The target is UPF0235 protein KDA68_10360 from a Planctomycetaceae bacterium: MSDLPPYLEAHPDGVLVTVQARAGGSRNAITETQGDALKMMVTQVPEKGKANKVLCEVLARGLGLRKSQVELISGETSPRKKFLIRGTTVDELALRLASN

The starting antibody Fv, numbered sequentially along each chain: VH: QVQLVQSGAEVKKPGSSVKVSCKASGGSISRNPVSWVRQAPGQGLEWMGWILLLINKTNYAQKFQGRVIITADESSNTAYMELNSLKSEDTAVYYCAKIESNDDDDDYGGMGNGMAIWGQGTMVTVSS VL: DIVLTQTPLSLPVSLGDQASISCRSSQSLVDQYGDNLLHWYLQKPGQSPKLLIYKASNRYSGVPDRFSGSGSGTDFTLKISRVEAEDLGVYFCSQSSPFKSITFGAGTKLELK

Predicted structure:
């Protein structure tokens, strides 16, 4: 196992992903895959969980996953968030992120 | 009902570039991939690439890597395909095509589905 | 790239015949969720392609039930139970893996004898 992204952690139900998010930005994207967090941007403003729903969708579609596999588990009101991605492994996600 | 309307036919010289537009109505182009597919006279279908504007991602067929640029503009609801360094072999009808899905589908944005919605095609003729 | 091989390339029929078209893939088309990412299109002369079958066996909206798709993995079949004049044209199979290039078969021309 070579360098795995530090923001990926094994979890009994899948993989925990640490995300640094910017809401109200200029575009929806996974903006950086290097570093201590997966950086993401969404155009949705940070209001009543709306940005969090778009973040889940962007993460799922950016990794070629179903939306039902991606769940926000902490950081609902924080730019630093943790998502649980079910039905996958750290190695599998690391490969998908490398191809972004 | 989503519809895709493409720009008109073009005649080009070898070495030049072409940019074909694909305007959607009745639905957004941002949430599902928009593909570009070409067909030379009397030949089969050849996929060139897609854009998924929702996540600002493009994917190009290897044959066209370095010559094709696919973009989209959400405010005009229009996708574009630009093909550079044209050759006579690039004479073809160019189609844009889009999958159909809704916001609640648990289906990676429809990326695994077929292309249900097609533009009318744009004839590009490259004459030497 | 994933190669799709269609057979036959030309299929002469009489109206009312059953028709069968094969598509073979160089790699399995089953995704991580068990779906077969193989689709069928019909292109009539002078028209854009039209989607008939998606994910191997699902008829797209408005497609008559005389069209059926089957198969899994690498081997797929499109069947027309009773050919009508409106069914004449070129049939293409296509695959659409989310992280790979989309590819098409060479086409099968369904034409009158």
């Amino acid at each position: 196992m070579s360098d795995l992204p530090p923001y990926l952690e094994a979890h009994p139900d899948g993989v925990l992903v640490t995300v640094q998010a910017r809401a109200g930005g200029s575009r929806n994207a996974i903006t950086e895959t290097q570093g201590d967090a997966l950086k993401m941007m969404v155009t949705q403003v940070p209001e009543k969980g709306k940005a969090n729903k778009v973040l889940c969708e962007v993460l799922a579609r950016g990794l070629g996953l179903r939306k039902s596999q991606v769940e926000l588990i902490s950081g609902e009101t924080s730019p630093r968030k943790k998502f649980l991605i079910r039905g996958t492994t750290v190695d599998e996600l690391a490969l998908r992120l490398a191809s972004n | 009902q989503v519809q895709l309307v493409q720009s008109g036919a073009e005649v080009k010289k070898p070495g030049s570039s072409v940019k074909v537009s694909c305007k959607a109505s009745g639905g957004s182009i941002s949430r599902n991939p928009v593909s570009w597919v070409r067909q030379a006279p009397g030949q089969g279908l050849e996929w060139m690439g897609w854009i998924l504007l929702l996540i600002n991602k493009t994917n190009y067929a290897q044959k066209f890597q370095g010559r094709v640029i696919i973009t989209a503009d959400e405010s005009s609801n229009t996708a574009y395909m630009e093909l550079n360094s044209l050759k006579s072999e690039d004479t073809a009808v160019y189609y844009c095509a889009k999958i159909e899905s809704n916001d609640d589908d648990d289906d990676y944005g429809g990326m695994g589905n077929g292309m249900a919605i097609w533009g009318q095609g744009t004839m590009v003729t490259v004459s030497s | 790239d994933i190669v799709l091989t269609q057979t036959p390339l030309s299929l002469p029929v009489s109206l009312g015949d059953q028709a069968s078209i094969s598509c073979r893939s160089s790699q399995s088309l089953v995704d991580q969720y068990g779906d077969n990412l193989l689709h069928w299109y019909l292109q009539k002369p002078g028209q854009s392609p039209k989607l008939l079958i998606y994910k191997a066996s699902n008829r797209y909206s408005g497609v008559p039930d005389r069209f059926s798709g089957s198969g899994s993995g690498t081997d797929f079949t499109l069947k027309i139970s009773r050919v009508e004049a409106e069914d004449l044209g070129v049939y293409f199979c296509s695959q659409s893996s989310p992280f790979k290039s989309i590819t098409f078969g060479a086409g099968t021309k369904l034409e009158l004898k």

Every structure and outcome here is a computed prediction, not a laboratory measurement.

## Design 1: heavy I55F

Heavy I55F is predicted to impair recognition of the target. True?

True, and severely. In CDR-H2, I55 rests against target V58 and R61. With phenylalanine, no reliable complex emerges, perhaps because the rigid ring cannot fit where the smaller, branched chain sits.

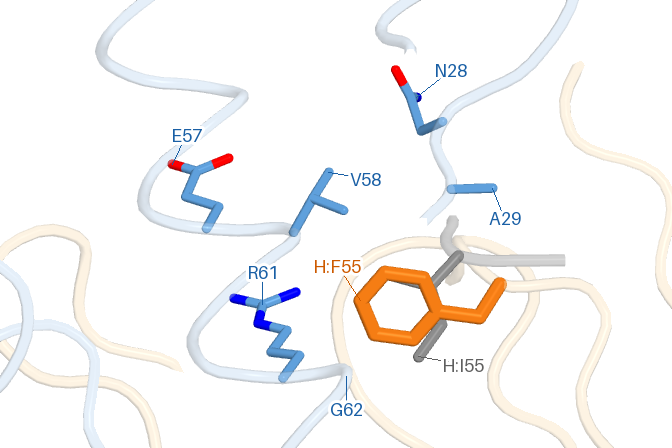
Heavy I55F near target V58 and R61, with the old side chain gray, the new one orange and target residues blue. In every panel, a dashed line is a polar contact in that particular model; only those that persist from model to model count as bonds in the text.

## Design 2: heavy D104E, light F99Y

Is heavy D104E/light F99Y predicted to help, hurt or be neutral?

Neutral, so neither mutation is kept. Either acid at heavy 104 only grazes target K67. In CDR-L3, tyrosine gives up phenylalanine's contacts with target L63 and R96, keeps G64 and hydrogen-bonds to the R61 backbone. Gains and losses may cancel.

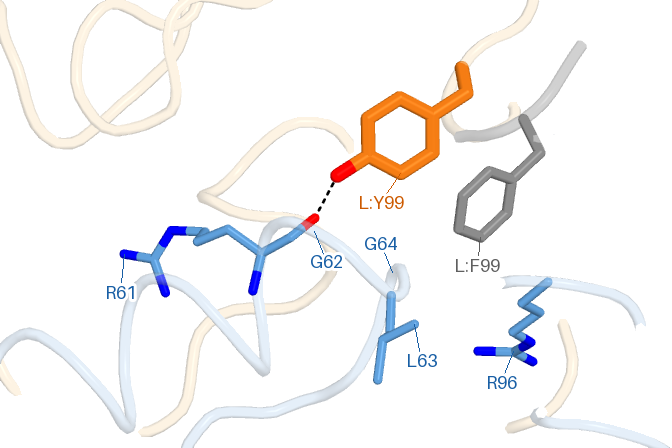
Light F99Y near target R61, L63, G64 and R96.

## Design 3: heavy Y108T

How does heavy Y108T stack up against the running best on predicted binding?

Ahead of it, and it becomes the running best. The CDR-H3 tyrosine lies against target G64 and L65, whereas threonine only brushes these and R66. No added bond explains the gain, though a compact residue may sit more easily beside this loop.

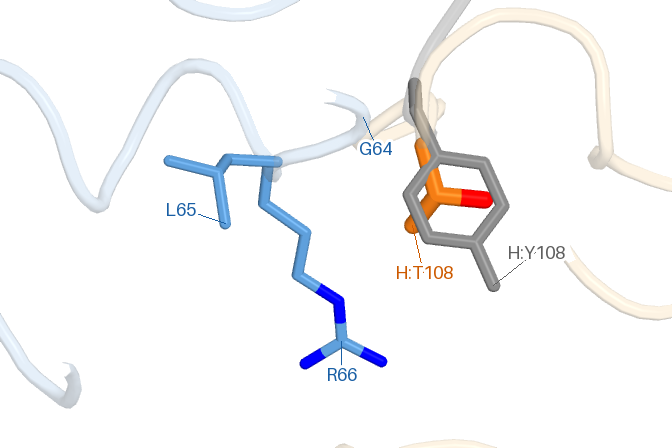
Heavy Y108T beside target G64, L65 and R66.

## Design 4: heavy T108R, light Y33H

Would heavy T108R/light Y33H be predicted to bind better or worse than the running best?

Far worse. Arginine brings a positive charge close to target R66. In CDR-L1, histidine still touches R66 but loses tyrosine's hydrogen bonds to the R66 backbone and to target Q69. Repulsion and lost bonds are both plausible causes, and this design cannot separate them.

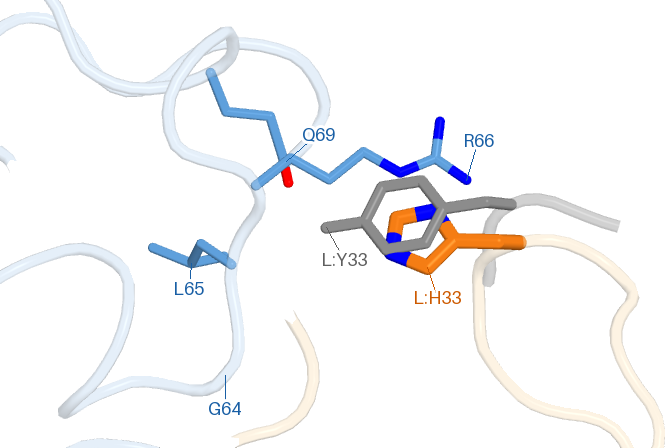
Light Y33H near target R66 and Q69.

## Design 5: heavy D106S

Would heavy D106S be expected to bind less well than the running best?

No, comparable binding is predicted, and the running best stays. This CDR-H3 aspartate touches target R66 and hydrogen-bonds to K67 and S68, while serine merely skims R66. Neighboring heavy D105 picks up hydrogen bonds to R66 and S68, which may compensate.

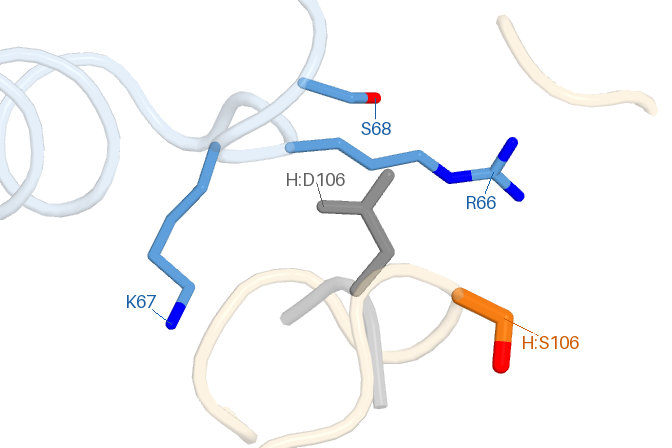
Heavy D106S beside target R66, K67 and S68.

## Design 6: light Q32D

Light Q32D is expected to impair recognition. True?

True, by a wide margin. In CDR-L1, Q32 hydrogen-bonds to target R96 and the G64 backbone, but with aspartate the complex cannot be modelled with confidence. An acid might seem to suit arginine, yet aspartate is shorter and lacks the amide's hydrogen-bond donor, so it probably cannot bridge both residues.

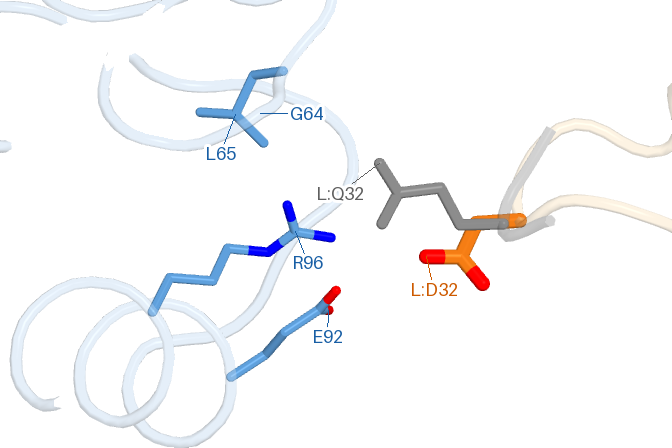
Light Q32D near target G64, E92 and R96.

## Design 7: heavy L54S, light Y33D

How does heavy L54S/light Y33D rate in prediction: helpful, harmful or neutral?

Very harmful. Heavy L54 leans on target E57 and hydrogen-bonds through its backbone to N28, while light Y33 grips target R66 and Q69. With both shortened, no dependable binding arrangement appears. Losing nonpolar surface at two sites is a likely cause, though either mutation could dominate.

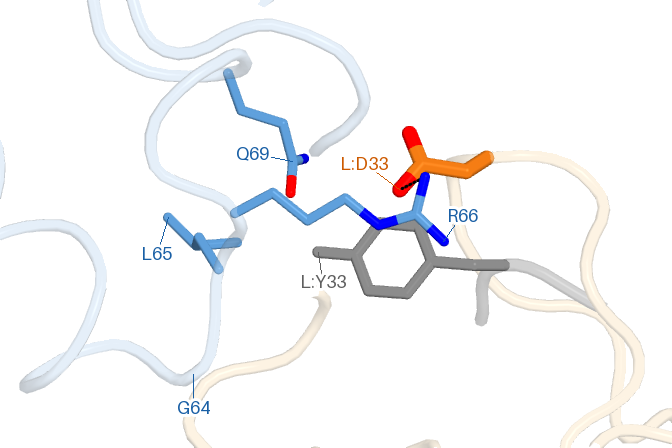
Light Y33D near target R66 and Q69.

## Design 8: heavy R31K

Where does heavy R31K stand against the running best on predicted binding?

Ahead, so it is carried forward. In CDR-H1, arginine forms a salt bridge with target E57 and a backbone hydrogen bond to R61, but sits near the like-charged K67. Lysine hardly reaches R61, and the antibody shifts. Heavy L54 now pairs backbone to backbone with target I30 and nestles against R61 and G62. This new seating may outweigh the lost salt bridge.

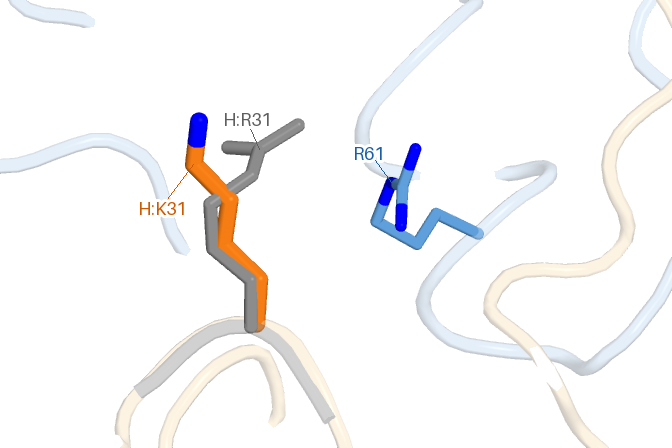
Heavy R31K near target R61, with the old binder laid onto the new pose.

## Design 9: heavy L52N, light L37N

Should heavy L52N/light L37N bind better or worse than the running best, as modelled?

Better, and both mutations are kept. Either residue at heavy 52 only brushes target G62, and light 37 makes no lasting target contact before or after. New bonds appear elsewhere: heavy L53 with target R27, heavy K57 with the R96 backbone, and a salt bridge from light D35 to R66. The benefit seems indirect, and neither mutation can be credited alone.

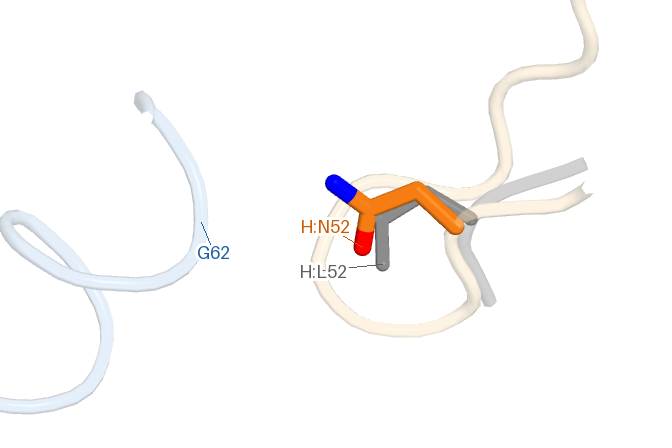
Heavy L52N beside target G62.

## Design 10: light F99P

Would one expect light F99P to bind less well than the running best?

Yes, it is predicted to bind more weakly. Phenylalanine now covers target G62, L63 and R96, while proline keeps no stable contact. The recently gained bonds from heavy L53 and K57 vanish too, suggesting that the ring helps steady the wider interface.

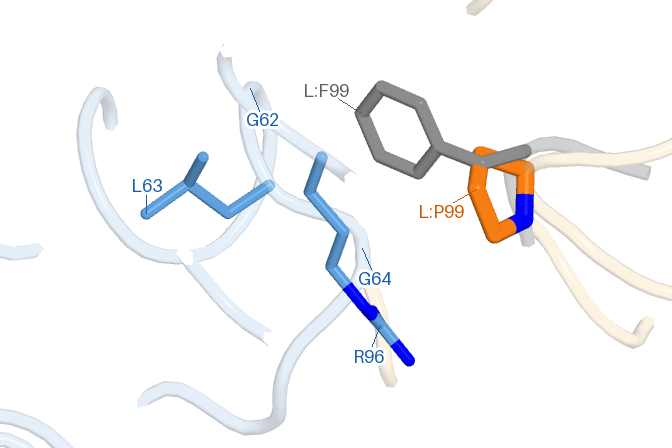
Light F99P near target G62, L63 and R96.

## Design 11: heavy M111N

Heavy M111N would impair predicted recognition. True?

Not true; it stays about steady, and the mutation is left behind. This CDR-H3 methionine only skims target G64, and asparagine has no persistent contact. Nearby contacts reshuffle, but the side chain apparently contributes little.

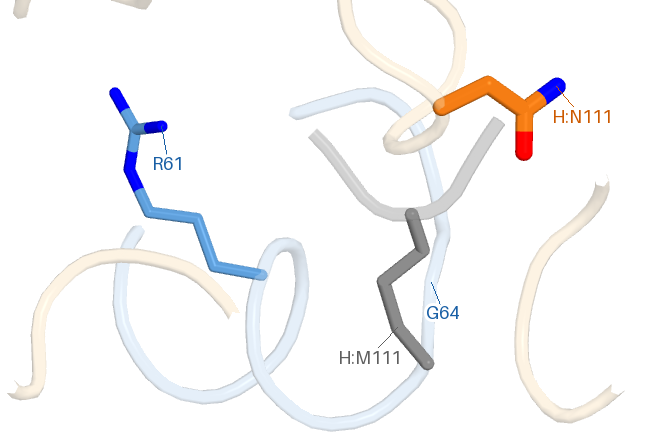
Heavy M111N near target R61 and G64.

## Design 12: heavy D107G

Is heavy D107G expected to help, hurt or make little difference?

It makes little difference, and D107 stays. Glycine gives up the salt bridge with target R61 and lightly touches L65, R66 and K67. Heavy D103 also pairs with R61 in the running best, which may make a second acid dispensable.

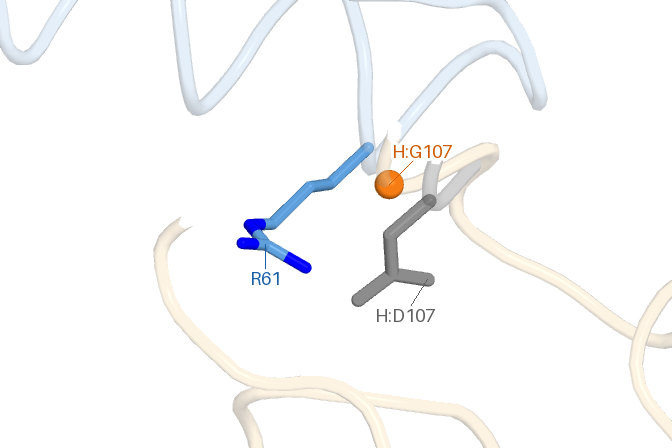
Heavy D107G near target R61.

## Design 13: heavy G109R, light F99L

How does heavy G109R/light F99L compare with the running best on predicted binding?

It falls behind. Glycine in CDR-H3 just grazes target R61, whereas arginine lies along G64 and L65 with its charge near R66. At light 99, leucine retains target L63 and R96 but loses G62. Repulsion, reduced coverage or both could be responsible.

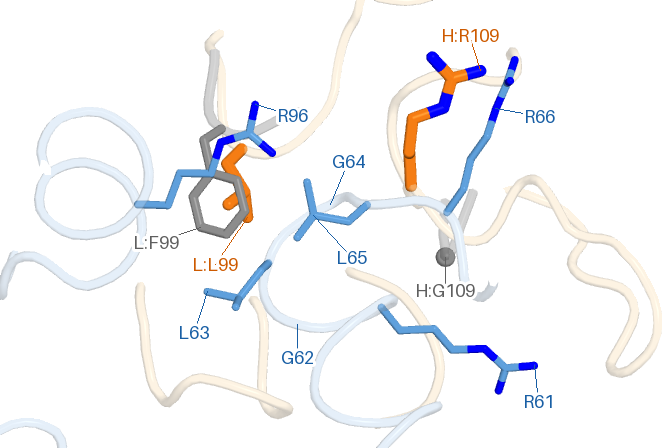
Heavy G109R and light F99L near target G62, L63, G64, L65, R66 and R96.

## Design 14: heavy I55L, heavy S101L

Would heavy I55L/heavy S101L be predicted to bind better or worse than the running best?

Neither; about the same, so the pair is not kept. Leucine at heavy 55 meets target I30 as isoleucine does. At heavy 101, leucine presses on target R61, which serine hardly reaches, but the heavy D107 salt bridge to R61 disappears, possibly offsetting that contact.

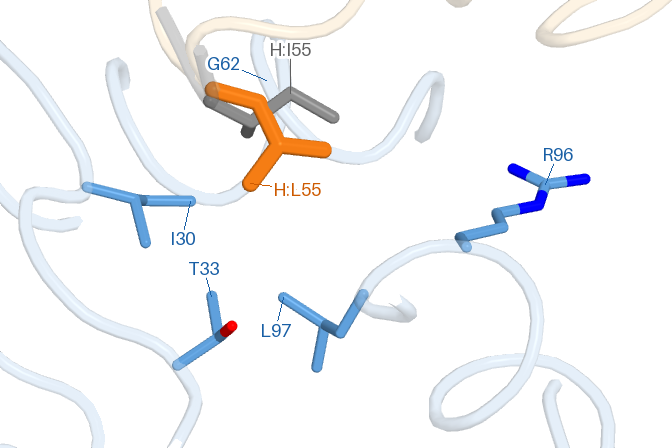
Heavy I55L beside target I30.

## What the target wants

The overall best is design 9, carrying heavy R31K/L52N/Y108T and light L37N, and it is predicted to bind far better than the start: VH: QVQLVQSGAEVKKPGSSVKVSCKASGGSISKNPVSWVRQAPGQGLEWMGWINLLINKTNYAQKFQGRVIITADESSNTAYMELNSLKSEDTAVYYCAKIESNDDDDDTGGMGNGMAIWGQGTMVTVSS VL: DIVLTQTPLSLPVSLGDQASISCRSSQSLVDQYGDNNLHWYLQKPGQSPKLLIYKASNRYSGVPDRFSGSGSGTDFTLKISRVEAEDLGVYFCSQSSPFKSITFGAGTKLELK

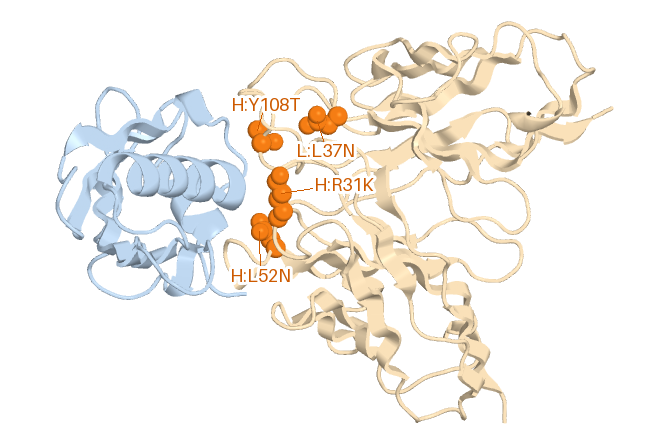
The final complex, with the target pale blue, the binder pale orange and side chains that differ from the start as orange spheres.

The predictions favor a grip centered on target R61 through Q69. Light F99 lays an aromatic ring over G62, L63 and R96, and light Y33 offers both packing and hydrogen bonds to R66 and Q69. Acids meet the arginines: light D35 pairs with R66, and heavy D103 and D107 with R61, although D106 and D107 are each replaceable. Heavy 108 favors compact threonine over tyrosine.

CDR-H2 extends the interface, with aliphatic heavy L54 and I55 at target I30 and heavy K57 bonding to the backbone around R96. Heavy N56 and framework E74 engage target R27. At heavy 31, lysine is favored over arginine.

The predictions argue against proline at light 99 and, at least before the antibody shifts, phenylalanine at heavy 55 or aspartate at light 32. Placing arginine near target R66, replacing light Y33 and shrinking heavy L54 also look risky, though each is tested only alongside another mutation.